# Minibinder substitutions against a toprim domain-containing protein

The target is a toprim domain-containing protein from Bacilli.

Target sequence: MGKPKHLFFFESPIDLISYYTIYEKYFLENKDFWLISIDGVAIDKVIKIIAYGAKYLGLKDYLESLNVCFDNDKAGQETLKSLQELRVLGQEFQDKTPKQLKDWNKVLQMKGEIKIENHHSKRK

Starting binder sequence: GLSKEEEDYLDFLEVLFRRMINFAKRHPEKRRIVDRTQDELIEELSPEMAKKIRAFRKEGYEKIFGQ

The predicted pose of the binder on its target:
């Protein structure tokens, strides 16, 4: 596996797995990612992960994107804004917050409910 | 002296710390978490690296905050 060009940060493992499941085809076709659960929203954990990547992996030489996939709530959005102002490694953090629902697990659940509904409609 | 890897990492930390200090000036209510994060990053360093980055941090706060 090569060095990751794209990092994705999540509040929980469930959100991480949900995001991967939703976009599974893309991630199976493109292997230059790390999906990282930090167990909550904490600017310090994101900074420390990136600092260790810089120290041990030369991350600054090949990194192409930093993606924040936190919850769509006040704490998650405040942390996203703080990271965007800080610009660790000089790169802008990309907003990958779920747009209409609280978290990526809710997005996956809604997609499952829509698929079940459409399946019943097609049978009739 | 420091190895090349240690010097490269120190260069990275100096850039990061300056950004963190500027961030703390714009957001005083976040100063405590900034200070704690810097402390934790310093704790992972050799004594020689820690001495250098602490001096850089002190000078950075004095320059940016005028202290």

All structures and outcomes below come from computation, so they are plausible predictions that no experiment has checked.

## Round 1: R36Y

With R36Y in helix 2, the binder is predicted to bind much more weakly than the starting design, which remains the current lead. Arg36 only grazes the target's Asp44, yet the tyrosine variant has no reliable placement on the target. Losing a positive charge near that acid may matter, but so slight a contact does not explain the size of the effect.

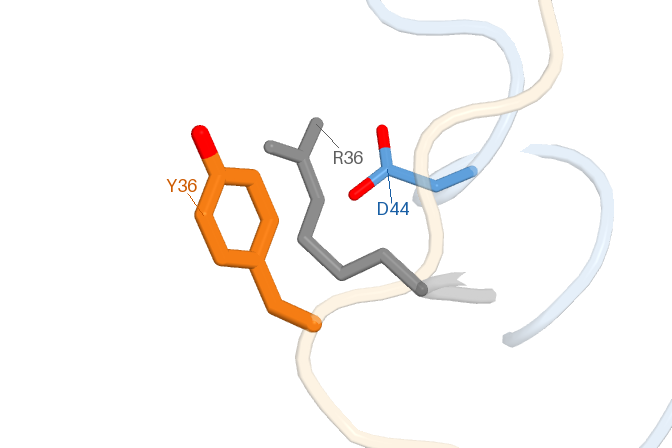
R36Y laid onto the earlier design's pose near target Asp44, with the old side chain gray, the new one orange and target residues blue. Throughout, dashed lines are the polar contacts of just the one model drawn; the text counts only contacts that most of the models share.

## Round 2: F12W

F12W, in helix 1, leaves predicted binding about the same and is not kept. Phe12 rests against the target's Ala51, Ala54 and Leu89. Tryptophan keeps these contacts and also reaches target Ile50 and Lys60, so this largely nonpolar patch appears to accept a bigger ring without rewarding it.

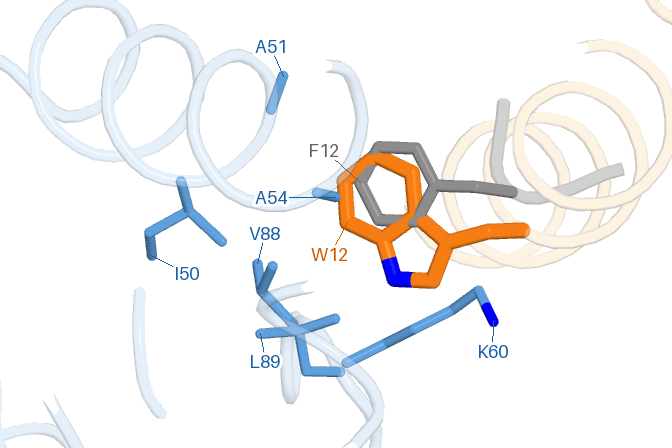
F12W with target Ile50, Ala51, Ala54, Lys60, Val88 and Leu89.

## Round 3: L41E

The L41E variant is predicted to bind far more weakly and is dropped. Leu41, in helix 2, lies against the target's Lys48. Glutamate could in principle pair with that lysine, but no dependable complex emerges, suggesting that the position needs nonpolar bulk more than a complementary charge.

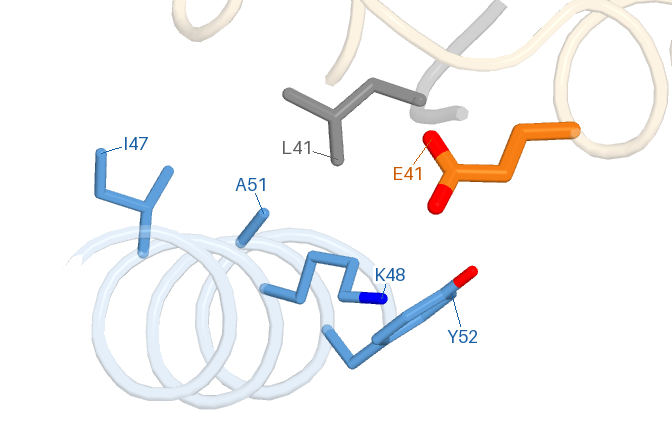
L41E laid onto the earlier design's pose, with target Ile47, Lys48, Ala51 and Tyr52.

## Round 4: Y9H

Y9H is predicted to make the binder hold more weakly, so tyrosine stays. Both residues at this helix 1 position touch the target's Lys55. The smaller histidine ring may cover the lysine's hydrocarbon stem less well, though the contacts themselves do not explain the loss.

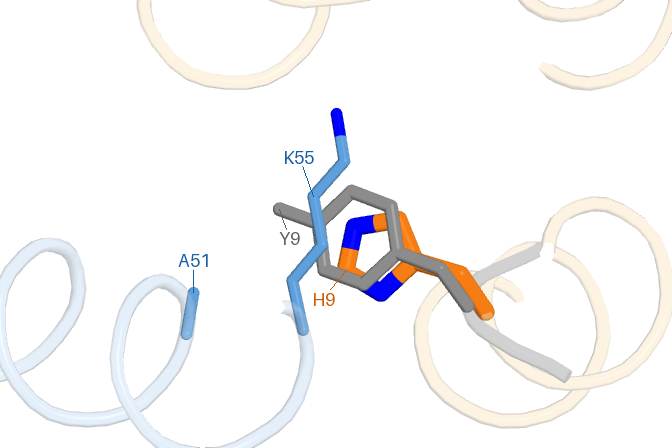
Y9H beside target Ala51 and Lys55.

## Round 5: F12R

Substitution F12R gives a binder expected to bind much more weakly, and it is discarded. Phenylalanine's fit against target Ala51, Ala54 and Leu89 gives way to an uncertain binding position. A charged, flexible side chain is probably a poor match for that nonpolar surface, particularly with the target's Lys60 nearby.

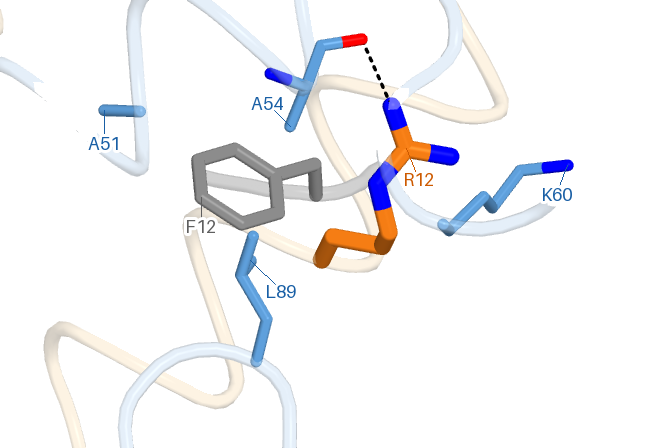
F12R with target Ala51, Ala54, Lys60 and Leu89.

## Round 6: F23L

With F23L, the binder is predicted to bind more tightly, and this variant becomes the current lead. Leucine meets the same target residues as phenylalanine did from helix 1: Ser82, Glu85 and Leu86.

The differences lie around it. Binder Arg19 gains a hydrogen bond to the backbone of target Leu86, binder Met20 shifts from Leu86 to target Ile47, and binder Lys30 reaches target Ser82. Binder Leu16 and His27 lose their packing with target Val88 and Glu85, respectively. The smaller side chain may let the helix settle more comfortably.

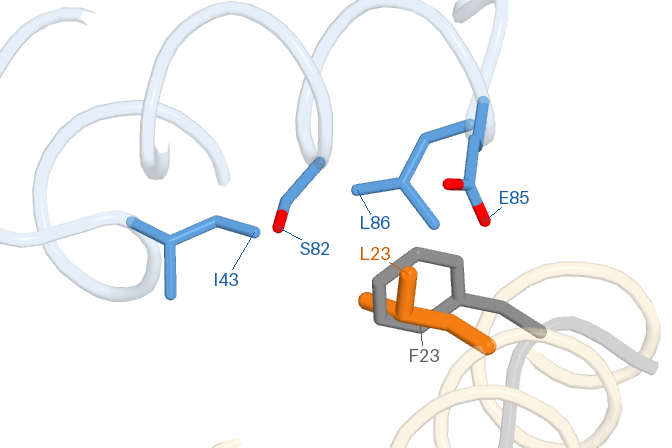
F23L with target Ile43, Ser82, Glu85 and Leu86.

## Round 7: E59R

Predicted binding is essentially unchanged by E59R, which is not adopted. Neither residue at this helix 3 position makes a lasting contact with the target, which probably explains why reversing the charge matters so little.

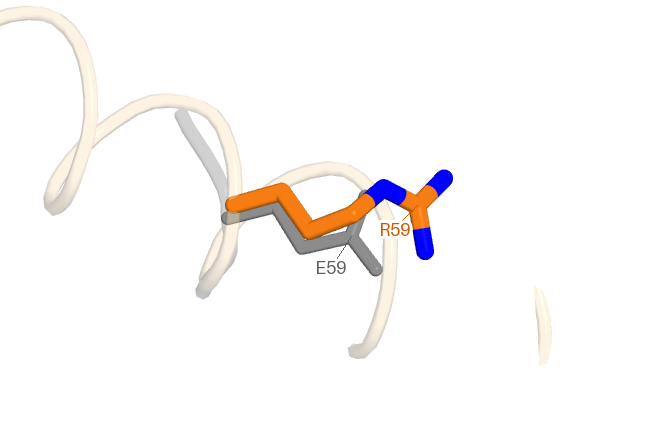
E59R, with no target residue close enough to be drawn.

## Round 8: E44D

The E44D variant is predicted to bind about as tightly as the current lead, so glutamate is retained. Binder Glu44, in helix 2, hydrogen-bonds through its backbone to the target's Lys55. Aspartate preserves that bond and adds a salt bridge to Lys55 and a hydrogen bond to target Tyr56. Such polar contacts may gain little over the interactions with water that they replace.

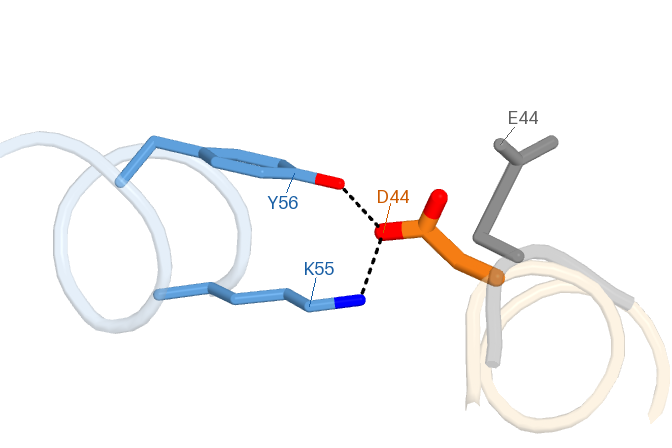
E44D beside target Lys55 and Tyr56.

## Round 9: Y9F

A binder carrying Y9F is predicted to bind more weakly and is set aside. Phenylalanine lies against the target's Ala54 and Lys55, just as tyrosine does in the current lead. Since only the hydroxyl is removed, that group seems to contribute, although no specific contact accounts for it.

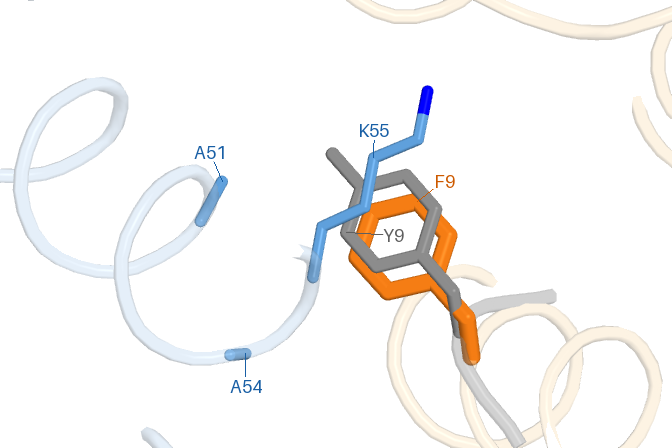
Y9F with target Ala51, Ala54 and Lys55.

## Round 10: R19I

R19I is rejected, as the variant is predicted to bind far more weakly. From helix 1, Arg19 touches the target's Leu86 and Arg87 and hydrogen-bonds to the backbone of both, at the price of bringing its positive charge close to Arg87. With isoleucine, the binder's placement becomes uncertain. The like charge is gone, but the side chain can no longer hydrogen-bond, which this target loop seems to require.

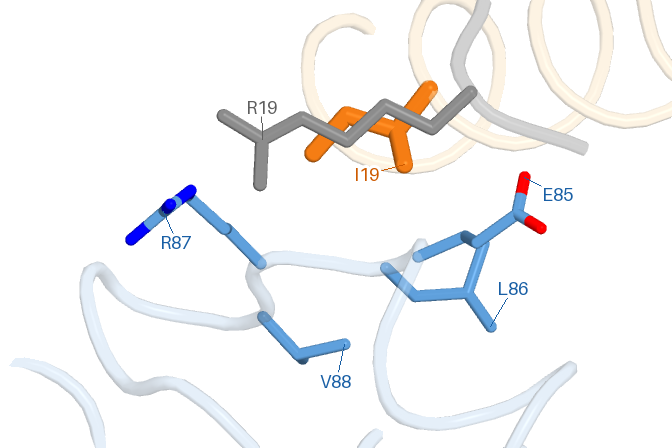
R19I with target Glu85, Leu86, Arg87 and Val88.

## Round 11: L23P

After L23P, the binder is expected to bind much more weakly, and leucine stays. Leu23 fits against target Ser82, Glu85 and Leu86, whereas the proline variant yields no trustworthy complex. Proline lacks the backbone NH that a helix uses for hydrogen bonding, so it probably distorts helix 1 as well as removing leucine's packing.

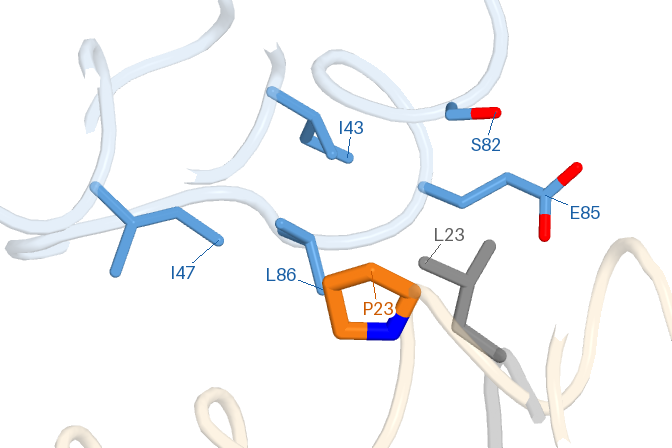
L23P laid onto the earlier design's pose, with target Ile43, Ile47, Ser82, Glu85 and Leu86.

## Round 12: R19S

The R19S variant is predicted to bind more tightly and takes over as the current lead, carrying Leu23 with it. Serine still touches target Leu86 and Arg87 and hydrogen-bonds to the Arg87 backbone, though the bond to Leu86 is lost. Binder Val15 now reaches Arg87, while binder Phe12 loses touch with target Val88.

Serine appears to offer what neither arginine nor isoleucine could: a hydrogen bond to the loop without a positive charge beside the target's arginine.

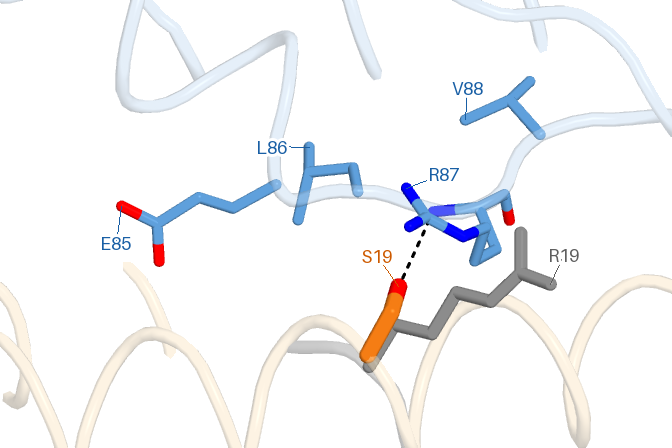
R19S with target Glu85, Leu86, Arg87 and Val88.

## Round 13: L23F

L23F restores the original phenylalanine, now alongside Ser19, and the variant is predicted to bind much more weakly. It is not kept. The ring retains leucine's contacts with target Ser82, Glu85 and Leu86 and adds target Ile43, while binder Arg26 and His27 make new contacts with Glu85.

However, binder Ser19 no longer nestles against Leu86 and Arg87, and binder Val15 also loses Arg87. The bulkier ring may hold this part of the helix away from the target loop, a cost that its added contacts do not repay.

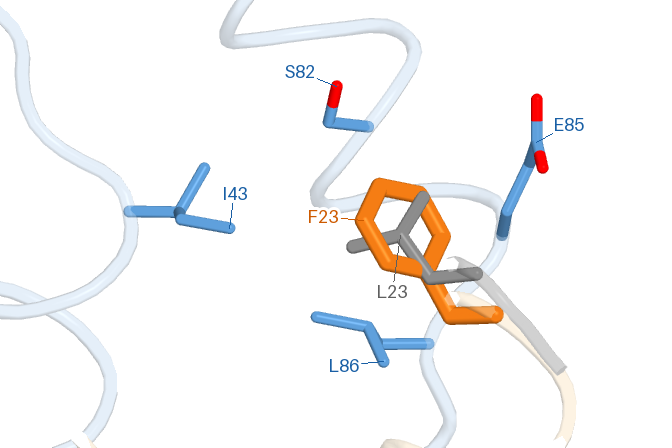
L23F with target Ile43, Ser82, Glu85 and Leu86.

## Round 14: F12H

With F12H, the binder is predicted to bind far more weakly, so phenylalanine remains. Histidine keeps target Leu89 and touches Lys60, but gives up Ile50, Ala51 and Ala54. Binder Tyr9 and Ser19 also lose packing with target Lys55 and Arg87, respectively. Taken with the tryptophan and arginine variants, this suggests that position 12 needs a large, hydrophobic ring.

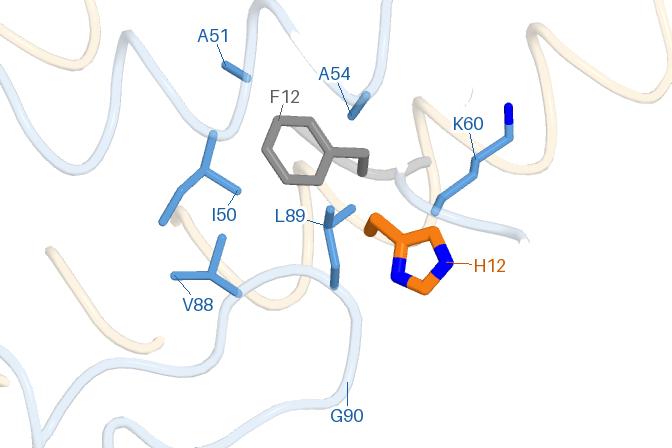
F12H with target Ile50, Ala51, Ala54, Lys60, Val88, Leu89 and Gly90.

## Round 15: Y9K

The prediction for Y9K is that the binder binds much more weakly, and the substitution is dropped. Tyr9 covers the target's Ala54 and Lys55, but the lysine variant cannot be placed with confidence. Removing the ring and putting a positive charge beside Lys55 plausibly explains why it fares worse than histidine or phenylalanine did.

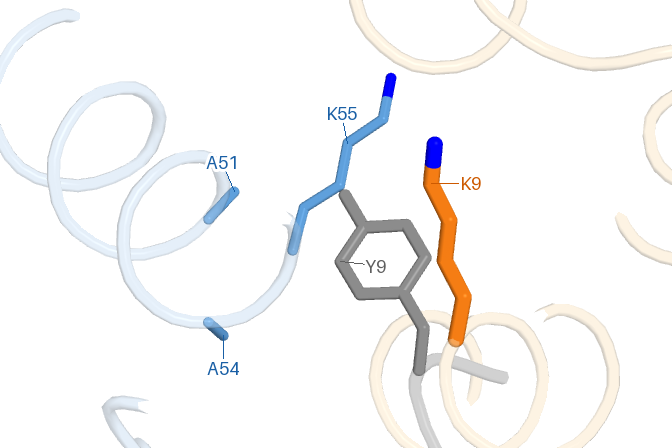
Y9K with target Ala51, Ala54 and Lys55.

## Round 16: L41S

L41S yields a binder predicted to bind far more weakly and is not carried forward. In the current lead, Leu41 only brushes the target's Ile47 and Ala51, and serine makes no persistent contact at all. These light contacts hardly explain the loss. Because glutamate also did poorly here, leucine may help hold the binder's own helices in place.

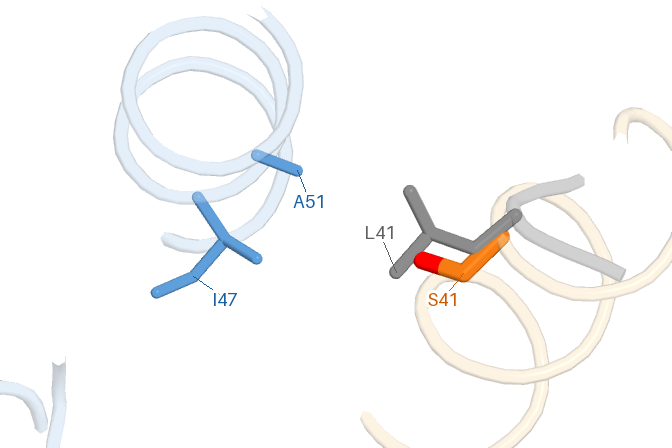
L41S beside target Ile47 and Ala51.

## Round 17: R26H

R26H makes no appreciable difference to predicted binding, and arginine is kept. The salt bridge from Arg26, in helix 1, to the target's Glu85 becomes a hydrogen bond from histidine. Either kind of polar partner seems to satisfy this glutamate.

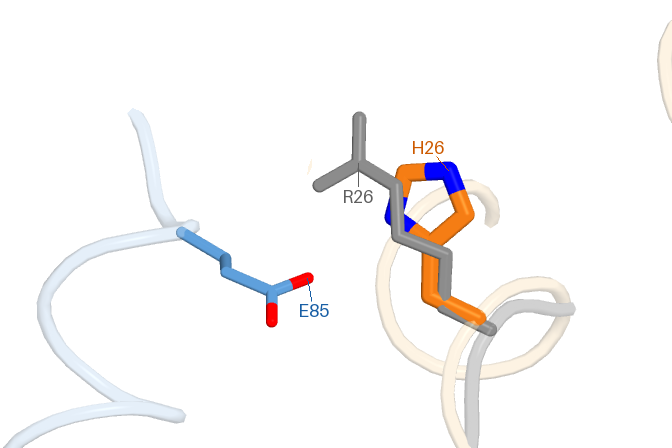
R26H beside target Glu85.

## Round 18: E44Y

The binder with E44Y is predicted to bind more weakly, leaving the current lead in place. The backbone hydrogen bond to target Lys55 survives, and binder Leu41 gains contact with target Lys48, but binder Val15 loses target Arg87. Since aspartate was tolerated, a negative charge near Lys55 may be what tyrosine lacks.

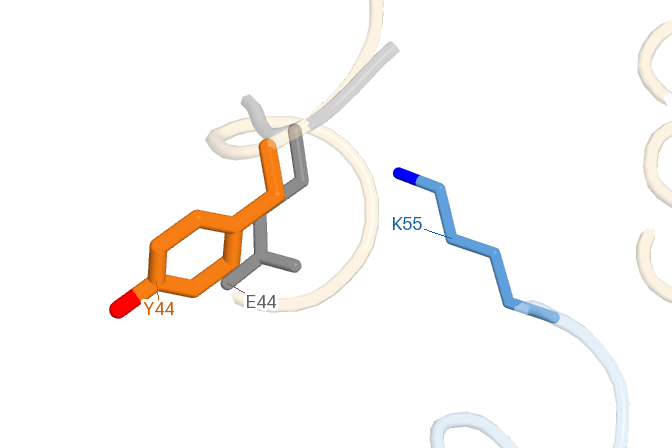
E44Y beside target Lys55.

## Round 19: E40K

Under E40K, the binder is expected to bind more weakly, so the substitution is not retained. Glu40, in helix 2, lies against the target's Lys48 and forms a salt bridge with it, despite the like charge of target Asp44 nearby. Lysine bridges to Asp44 instead, and binder Val15 and Met20 lose contact with target Arg87 and Ile47, respectively. Pairing with Lys48 appears to seat the binder better.

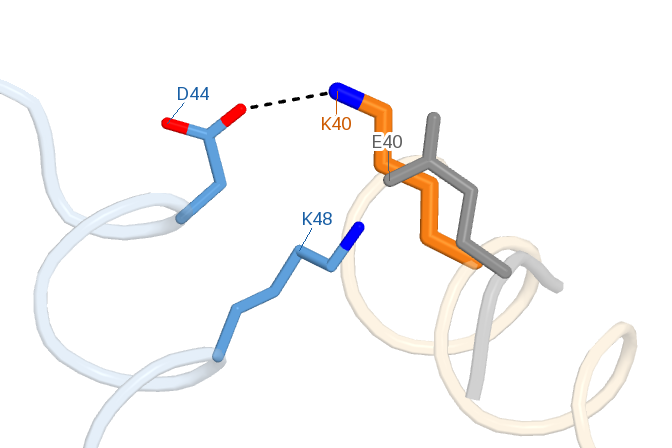
E40K with target Asp44 and Lys48.

## The final design

The best design carries F23L and R19S. It is predicted to bind much more tightly than the starting design, and its interface is modelled with confidence.

Final binder sequence: GLSKEEEDYLDFLEVLFRSMINLAKRHPEKRRIVDRTQDELIEELSPEMAKKIRAFRKEGYEKIFGQ

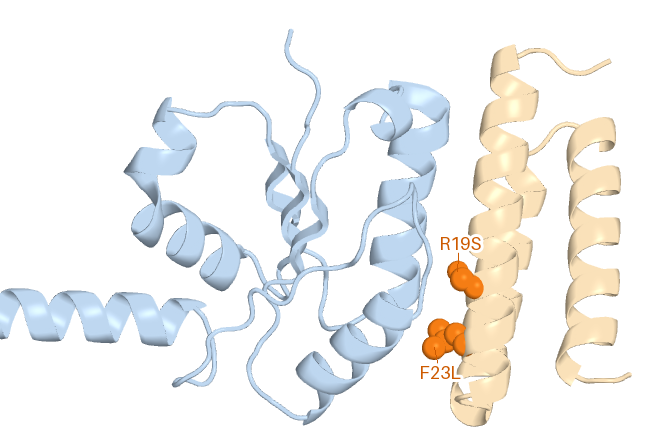
The whole final complex, with the target pale blue, the binder pale orange and the side chains that differ from the start as orange spheres.

## What the predictions favor against this target

Along binder helix 1, the predictions favor tyrosine at position 9 against target Ala54 and Lys55, and a large hydrophobic ring at position 12 against target Ile50, Ala51, Ala54 and Leu89. Position 19 does best with a small, uncharged hydrogen-bonding residue, serine, facing the backbone of target Arg87. Position 23 prefers leucine to the bulkier phenylalanine beside target Ser82, Glu85 and Leu86. Arginine or histidine at position 26 can partner Glu85.

Along helix 2, they favor keeping Arg36 and Leu41 despite their light contacts, with glutamate at position 40 for target Lys48 and an acidic residue at position 44 near target Lys55. Binder Met20, Ile33 and Thr37 add packing around target Ile43, Asp44 and Ile47, but no substitution tests them.

The predictions argue against positive charges at binder positions 9, 12 and 40, histidine at 9 or 12, isoleucine at 19, proline at 23 and polar replacements for Leu41. Added contacts alone are a poor guide, as several substitutions make new ones with no predicted gain in binding.